Engineer: The target is the H-type lectin domain-containing protein from Fusobacterium mortiferum: LGIEIKIGRLENITNAKTGKLIFSSPFIKKNIVVLTSQSLRTEKASNIDNILQVTNVTSTYFTYYSQDVGGVSGTMSFDWIAIGI

The starting minibinder is: SQVEELEKLIPLLKRFINSTQANMILFRYAQAREAAKGKLKGKEEKEPAEVVARTERAMAKVEKLVEYLERIVRELES

Predicted structure:
Amino acid sequence: LGIEIKIGRLENITNAKTGKLIFSSPFIKKNIVVLTSQSLRTEKASNIDNILQVTNVTSTYFTYYSQDVGGVSGTMSFDWIAIGI
Amino acid sequence: SQVEELEKLIPLLKRFINSTQANMILFRYAQAREAAKGKLKGKEEKEPAEVVARTERAMAKVEKLVEYLERIVRELES
């Protein structure tokens, strides 16, 4: 099929943090899409008021900015999926 | 089995799409509430609308991928 998929998790991210996730190996494809979600396994709204903004994607990494808009922050964790098409 | 792998992948992609969609709805609500208070703290992105649009485009690409994979599964099972 020629589709490249990488999946992982970013844990214990504080509010308003910029960062970079380096993929375990580079994508060969140039068209790379990244989705993040706070609660992939629990599809409940009770814990999804935080967001991990994906700010840039390359074949070797993506960058992000974490944001807790409405709540008293502790740490937040996110699942991510990157798909090379 | 390629079919078995696709049948596991398709639900995973759908769960990501659904979870991201719910997350974006809450993000929009929270941004609107903070805007009404006059307290916005955007950092890496210029406007919330740009963040939302980028995410929606990414979800749309994954949705099209899911449709493609579902067609392949049907063809392999026929």

Analyst: All structures and binding changes here are computed predictions, not measurements.

Engineer: If Leu6 to His and Asn23 to Arg go into the binder's first helix, is the complex more or less stable?

Analyst: Far less stable, by prediction. In the parent, Leu6 grazes the target's Leu1, and Asn23 hydrogen-bonds to the backbone of target Asn50. The candidate has no reliable placement. Arginine may be too long for that spot, but either mutation could be responsible.

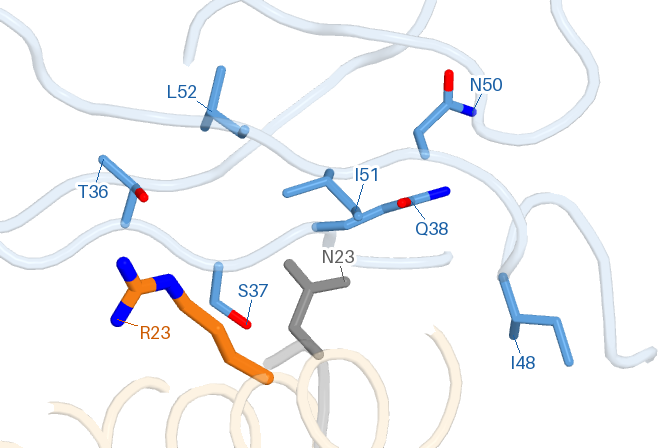
Asn23 to Arg near target Asn50 and Ile51, with the old side chain gray, the new one orange and target residues blue. Here and below, any dashes link polar atoms that lie close in one sampled model; only those that persist from model to model count as bonds in the text.

Engineer: Could Phe16 to Arg with Phe27 to Arg, in the same helix, boost binding?

Analyst: No, predicted binding falls sharply. Phe16 rests on the target's Leu35, Asp79, Trp80 and Ile81, and Phe27 on its Ile51. With both rings gone, no convincing complex forms, probably because these largely nonpolar patches poorly accommodate charge.

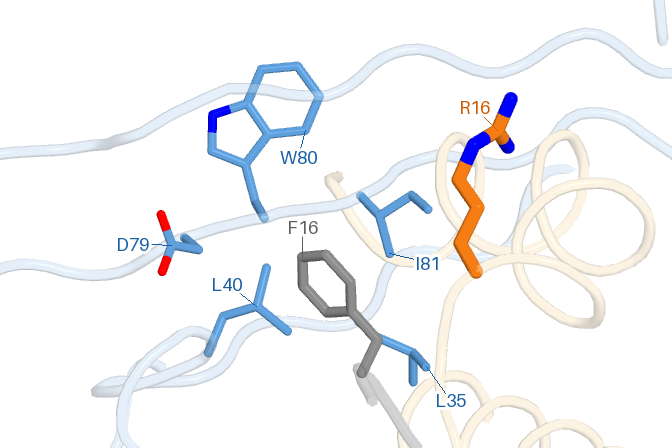
Phe16 to Arg, laid onto the earlier pose, with target Leu35, Trp80 and Ile81.

Engineer: Where does Phe16 to Arg with Thr20 to Ile land relative to the parent?

Analyst: Far below it, with no dependable predicted pose. Besides removing the ring, it gives up the hydrogen bond from Thr20, one turn along, to the backbone of target Thr36. Isoleucine's side chain cannot make that bond, though the two effects aren't separated.

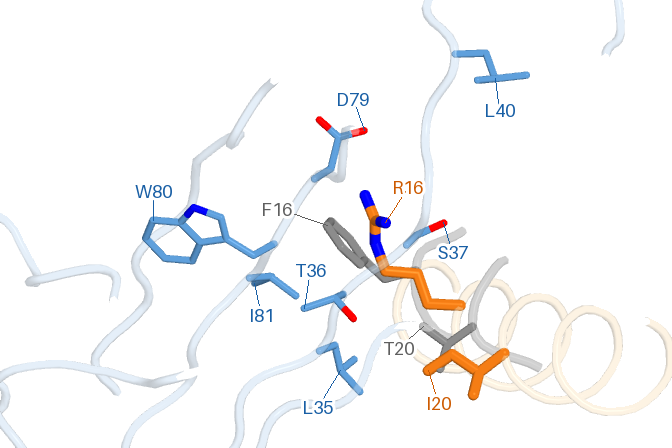
Phe16 to Arg and Thr20 to Ile, with target Leu35, Thr36 and Trp80.

Engineer: Is Arg15 to Ala with Lys61 to Arg bad news for binding?

Analyst: It's predicted to be neutral. Position 15 in the first helix has no steady contact either way, and Arg61 in the second lies against target Val33 as lysine does. The binder shifts, bringing Leu12 and Leu13 onto the target's Ile7 and Ile83, without net benefit.

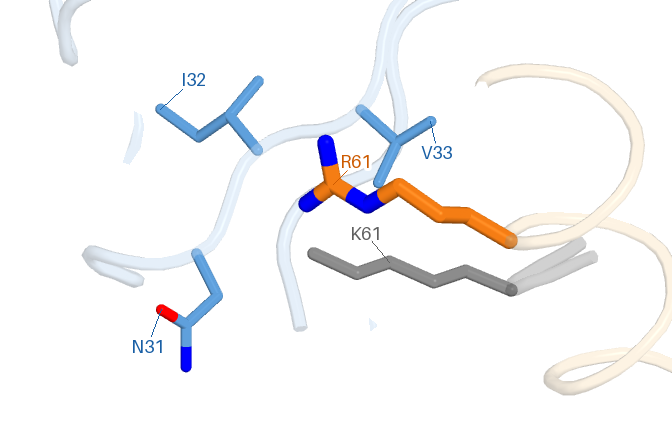
Lys61 to Arg beside target Asn31, Ile32 and Val33.

Engineer: What does Leu13 to His do to complex formation?

Analyst: It's predicted to disfavour it heavily. Leu13, in the first helix, only brushes target Ile81 and Ile83, yet histidine leaves the binder without a credible pose. Such light contact doesn't explain that; perhaps a polar ring is unwelcome beside these isoleucines.

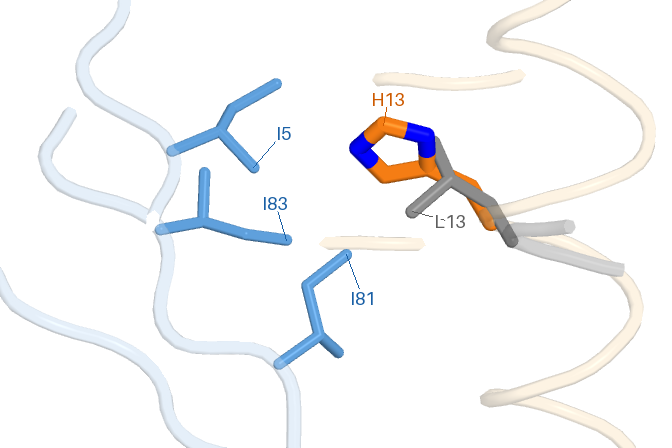
Leu13 to His near target Ile5, Ile81 and Ile83.

Engineer: With Asn23 to Gln and Val51 to Ala, is the complex more or less stable?

Analyst: About equally stable in the prediction. The longer amide at 23 trades the backbone of target Asn50 for that of Gln38. In the second helix, Ala51 still meets target Gln53 and adds Gln67. Nothing is carried forward, so the starting design remains the parent.

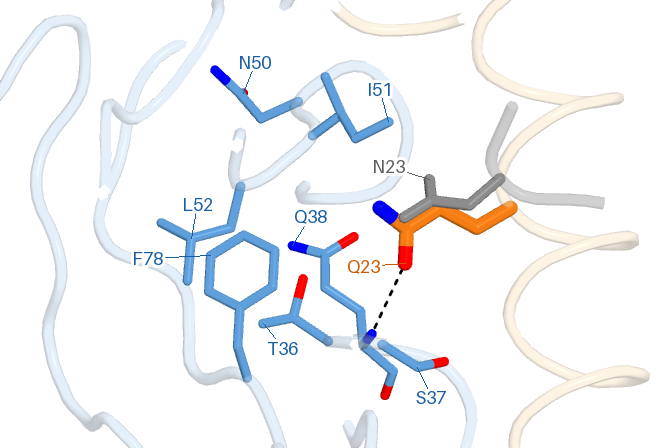
Asn23 to Gln between target Gln38 and Asn50.

Engineer: Could Phe27 to Tyr strengthen binding?

Analyst: Yes, predicted binding improves, and this becomes the parent. The ring keeps its contact with target Ile51 and now reaches Gln53. Tyrosine plausibly suits a spot where a greasy surface meets a polar one. The binder's Arg15 also settles against target Leu40 and hydrogen-bonds to its backbone.

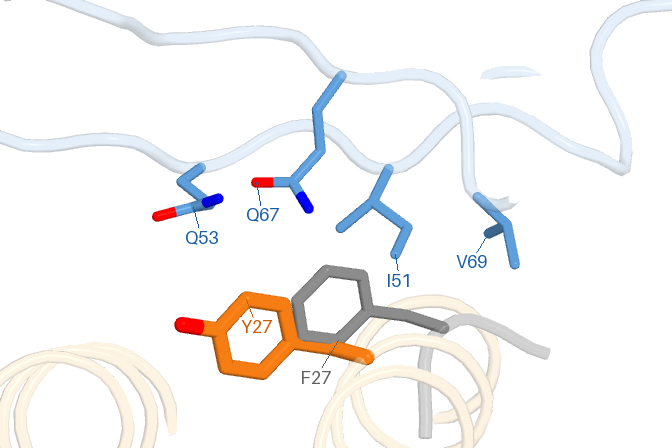
Phe27 to Tyr with target Ile51 and Gln53.

Engineer: Where does Ser19 to Ala land?

Analyst: On par, by prediction, so serine stays. In the first helix, Ser19 both touches and hydrogen-bonds to target Ser37. Alanine keeps only the touch, which suggests the bond adds little.

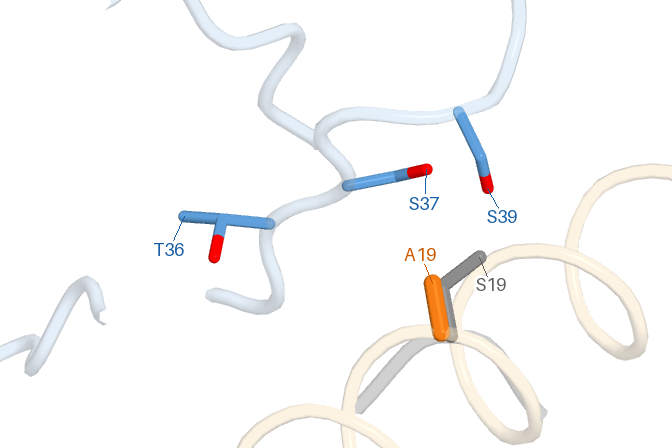
Ser19 to Ala beside target Thr36, Ser37 and Ser39.

Engineer: Does Leu26 to Pro with Arg33 to Lys hurt?

Analyst: Yes, predicted binding suffers badly. Leu26 covers the target's Asp49, Ile51 and Val69, whereas proline meets only Ile48 and may distort the first helix. Further along it, Lys33 lacks arginine's hydrogen bond to the backbone of target Val69. Either loss could matter.

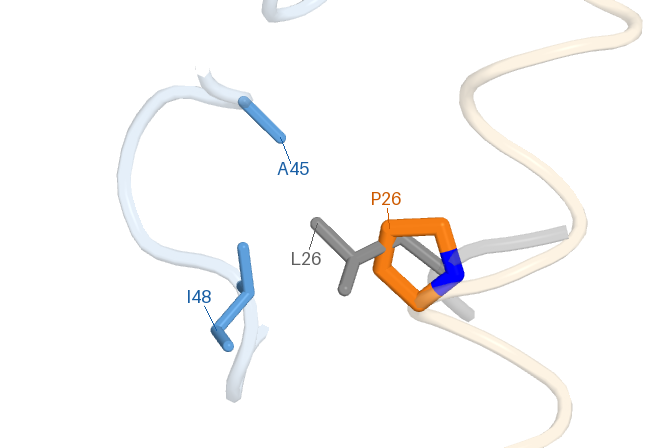
Leu26 to Pro near target Ala45 and Ile48, with the old binder laid onto the new pose.

Engineer: How do Ala30 to Val and Arg54 to Lys affect complex formation?

Analyst: They're predicted to favour it, and both enter the parent. In the first helix, Ala30 touches target Val69, while the larger valine also reaches Ile51. Position 54 in the second helix only skims the target with either residue. Fuller nonpolar packing at 30 is the likelier cause, though it isn't isolated.

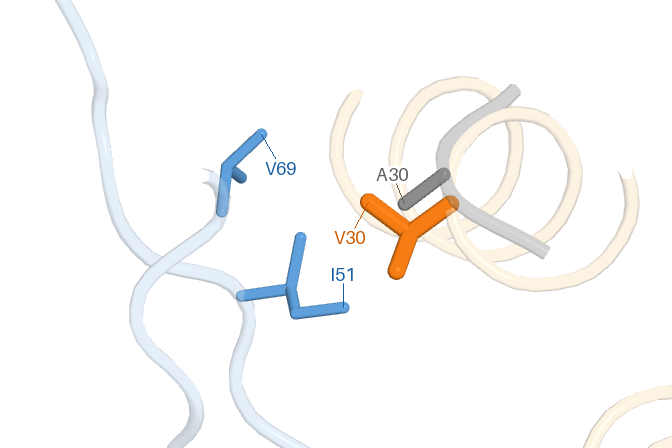
Ala30 to Val with target Ile51 and Val69.

Engineer: Would Val30 to Thr with Leu65 to Lys make the complex more or less stable?

Analyst: Less stable, the prediction says. Threonine is valine's size but more polar, and it keeps target Ile51 while losing Val69. In the second helix, Leu65 lies on target Ile83; lysine gives that up and sits near the target's Lys29, where the like charges probably repel.

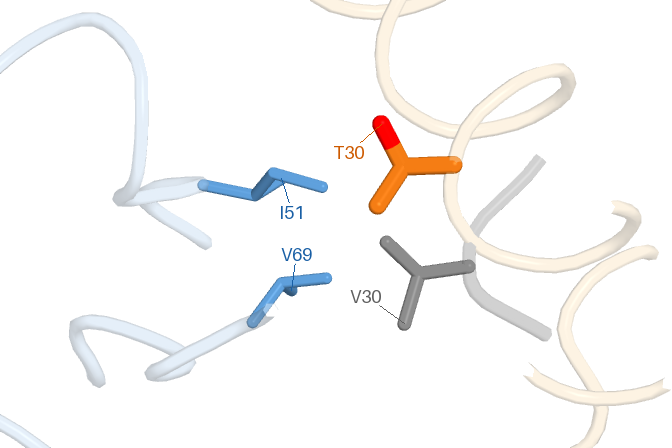
Val30 to Thr with target Ile51 and Val69.

Engineer: Could Ser19 to Ala boost binding in this parent?

Analyst: No, predicted binding stays level. Serine here hydrogen-bonds to target Ser39 as well as Ser37, while alanine simply rests on Ser37. Those bonds may be worth little more than bonds to water. The parent stands.

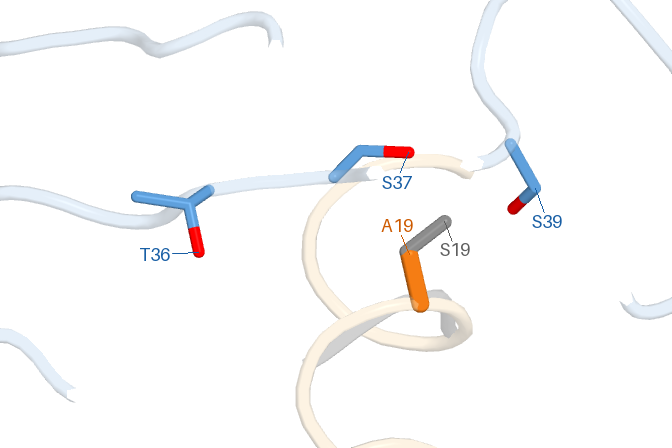
Ser19 to Ala near target Ser37 and Ser39.

Engineer: Where does Phe16 to Met with Leu26 to Arg land?

Analyst: Below the parent in predicted binding. Methionine preserves much of the ring's packing but loses target Leu40 and Asp79. Arg26 keeps target Ile48 and lets go of Ile51 and Val69, while the binder's Leu12 and Arg15 also leave Leu40. Both mutations thin the nonpolar contact, so the cost may be shared.

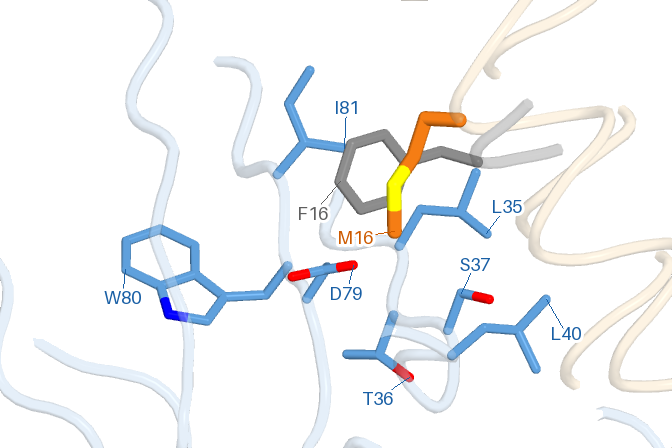
Phe16 to Met with target Leu35, Leu40, Asp79 and Trp80.

Engineer: Is Asn23 to Asp with Val30 to Phe bad news?

Analyst: No, predicted binding rises, and the pair is carried forward. Asn23 touches target Ile51 and bonds to the Leu52 backbone; aspartate instead rests on Leu52 and hydrogen-bonds to Gln38. Phe30 retains target Ile51 and Val69 and extends to Tyr65 and Gln67, and the binder's Tyr27 also meets Tyr65. The ring seems to fill space that valine leaves open.

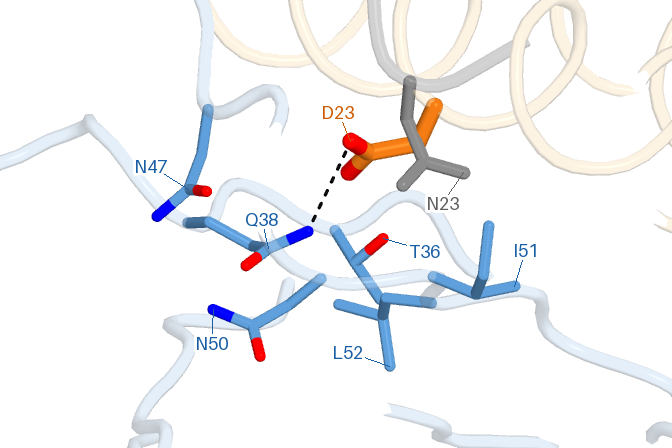
Asn23 to Asp with target Gln38, Ile51 and Leu52.

Engineer: What do Leu9 to Val and Leu69 to Phe do to complex formation?

Analyst: They're predicted to disfavour it strongly. Val9, in the first helix, still meets target Ile5. In the second, Leu69 grazes target Leu1, while phenylalanine packs against Ile3. The binder shifts, and its Arg15 loses backbone bonds to target Ser39 and Thr42. The resized side chains may pull it away from a better fit.

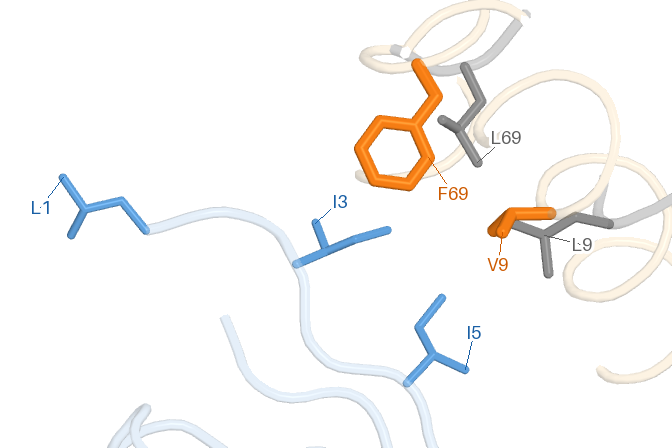
Leu9 to Val and Leu69 to Phe with target Leu1, Ile3 and Ile5.

Engineer: With Phe30 to Val alone, is the complex more or less stable?

Analyst: Much less stable, as modelled. Of the target residues under the ring, valine holds only Val69. The pose moves, and the binder's Asp23 loses target Gln38 and Leu52. This isolates the ring's value in this parent. Since valine serves adequately alongside Asn23, aspartate may depend on Phe30 to hold it in place.

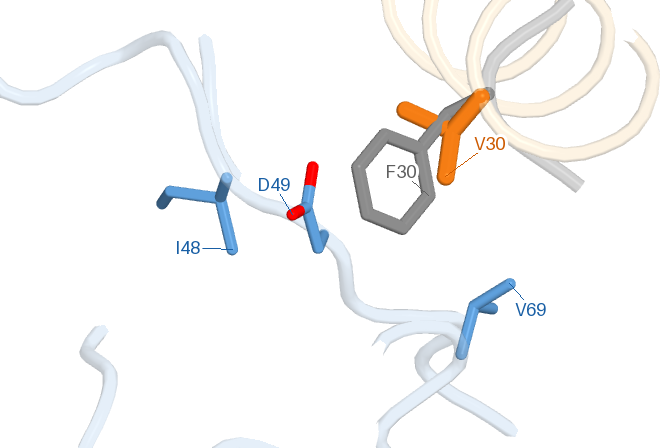
Phe30 to Val near target Ile48, Asp49 and Val69, with the old binder laid onto the new pose.

Engineer: Could Ile17 to Val with Ser19 to Ala improve binding?

Analyst: No, it's expected to stay about level, so neither is kept. First-helix position 17 barely reaches target Leu35 with either side chain. Ala19 again stays against target Ser37 without the hydrogen bond. Both positions seem to tolerate a little trimming.

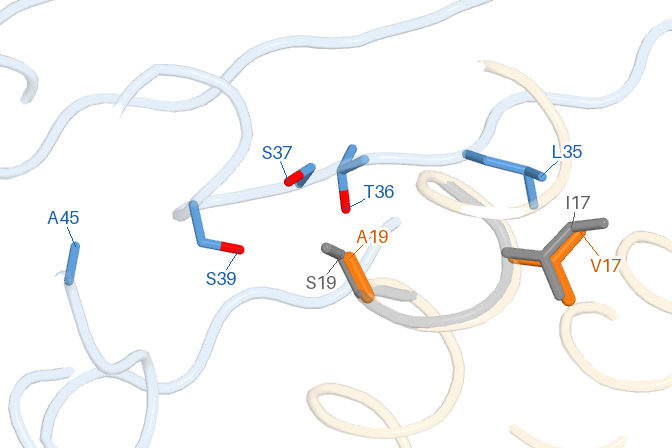
Ile17 to Val and Ser19 to Ala with target Leu35 and Ser37.

Engineer: Where does Phe30 to Leu with Tyr68 to Trp land?

Analyst: Far below the parent, by prediction. Leucine keeps target Val69 and picks up Asp49, but loses Ile51, Tyr65 and Gln67. In the second helix, Trp68 lies on target Leu1 as tyrosine does. The binder shifts and its Arg15 loses backbone bonds. Being nonpolar seems insufficient at 30, although tryptophan may contribute to the drop.

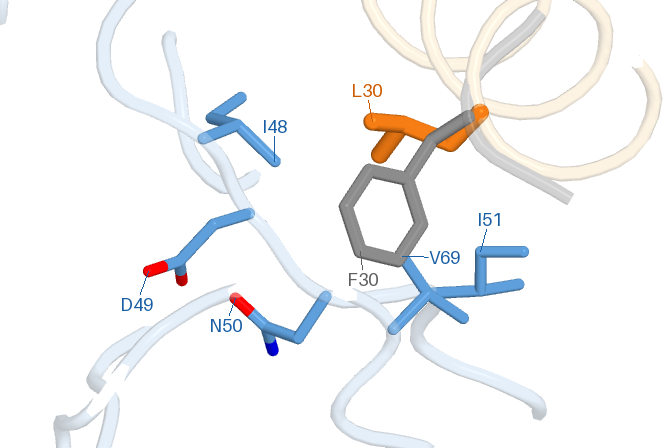
Phe30 to Leu near target Asp49, Ile51 and Val69, with the old binder laid onto the new pose.

Engineer: Does Phe16 to His with Tyr27 to Asp hurt binding?

Analyst: Yes, severely in the prediction, with no trustworthy pose. Histidine puts a smaller, polar ring on the patch around target Leu35, Trp80 and Ile81. Aspartate replaces the ring covering target Ile51, Gln53 and Tyr65 with a short, charged group. Both probably weaken the packing.

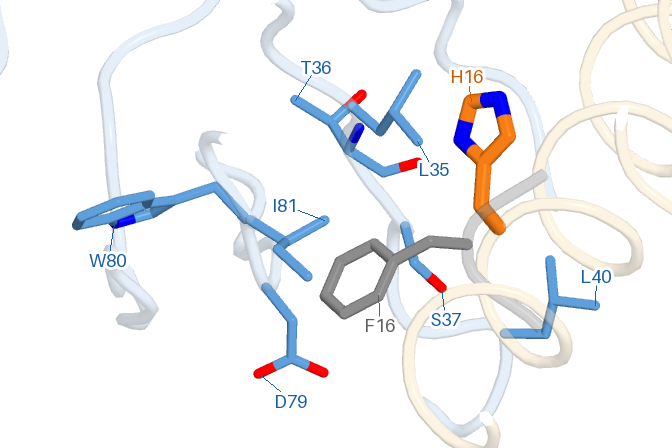
Phe16 to His with target Leu35, Trp80 and Ile81.

Engineer: Which design comes out best overall?

Analyst: The one carrying Asn23 to Asp, Phe27 to Tyr, Ala30 to Phe and Arg54 to Lys. It has a confidently modelled interface and is predicted to bind far better than the start: SQVEELEKLIPLLKRFINSTQADMILYRYFQAREAAKGKLKGKEEKEPAEVVAKTERAMAKVEKLVEYLERIVRELES

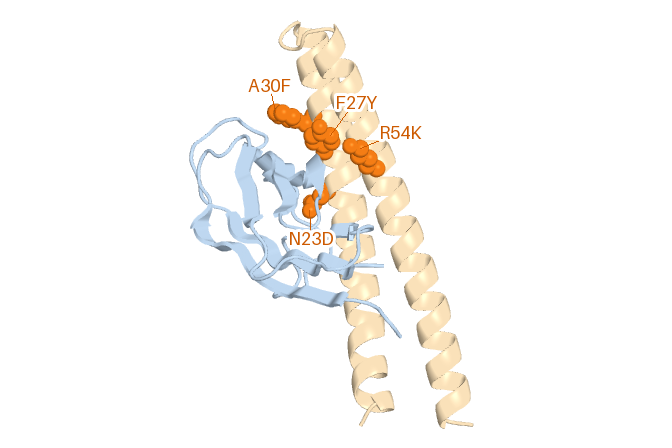
The final complex, with the target pale blue, the binder pale orange and side chains that differ from the start as orange spheres.

Engineer: What does this target want from a binder?

Analyst: The predictions favour aromatic side chains along the first helix. Phe16 covers the target's Leu35, Trp80 and Ile81, while Tyr27 and Phe30, flanked by Leu26, cover the surface around its Ile51, Tyr65 and Val69. The evidence is clearest at 27 and 30, since 16 changes only alongside other mutations.

Polar binder residues complete the fit: Arg15, Thr20 and Arg33 bond to the target's backbone, and Asp23, in the company of Phe30, to its Gln38. Serine or alanine serves at 19. The second helix adds nonpolar contact through Val62 and Leu65 near target Ile83.

The predictions argue against histidine at 13 and against shrinking Phe30. From paired mutations, they also caution against charged or polar replacements for the rings at 16 and 27, proline or arginine at 26, and a positive charge at 65 beside the target's Lys29.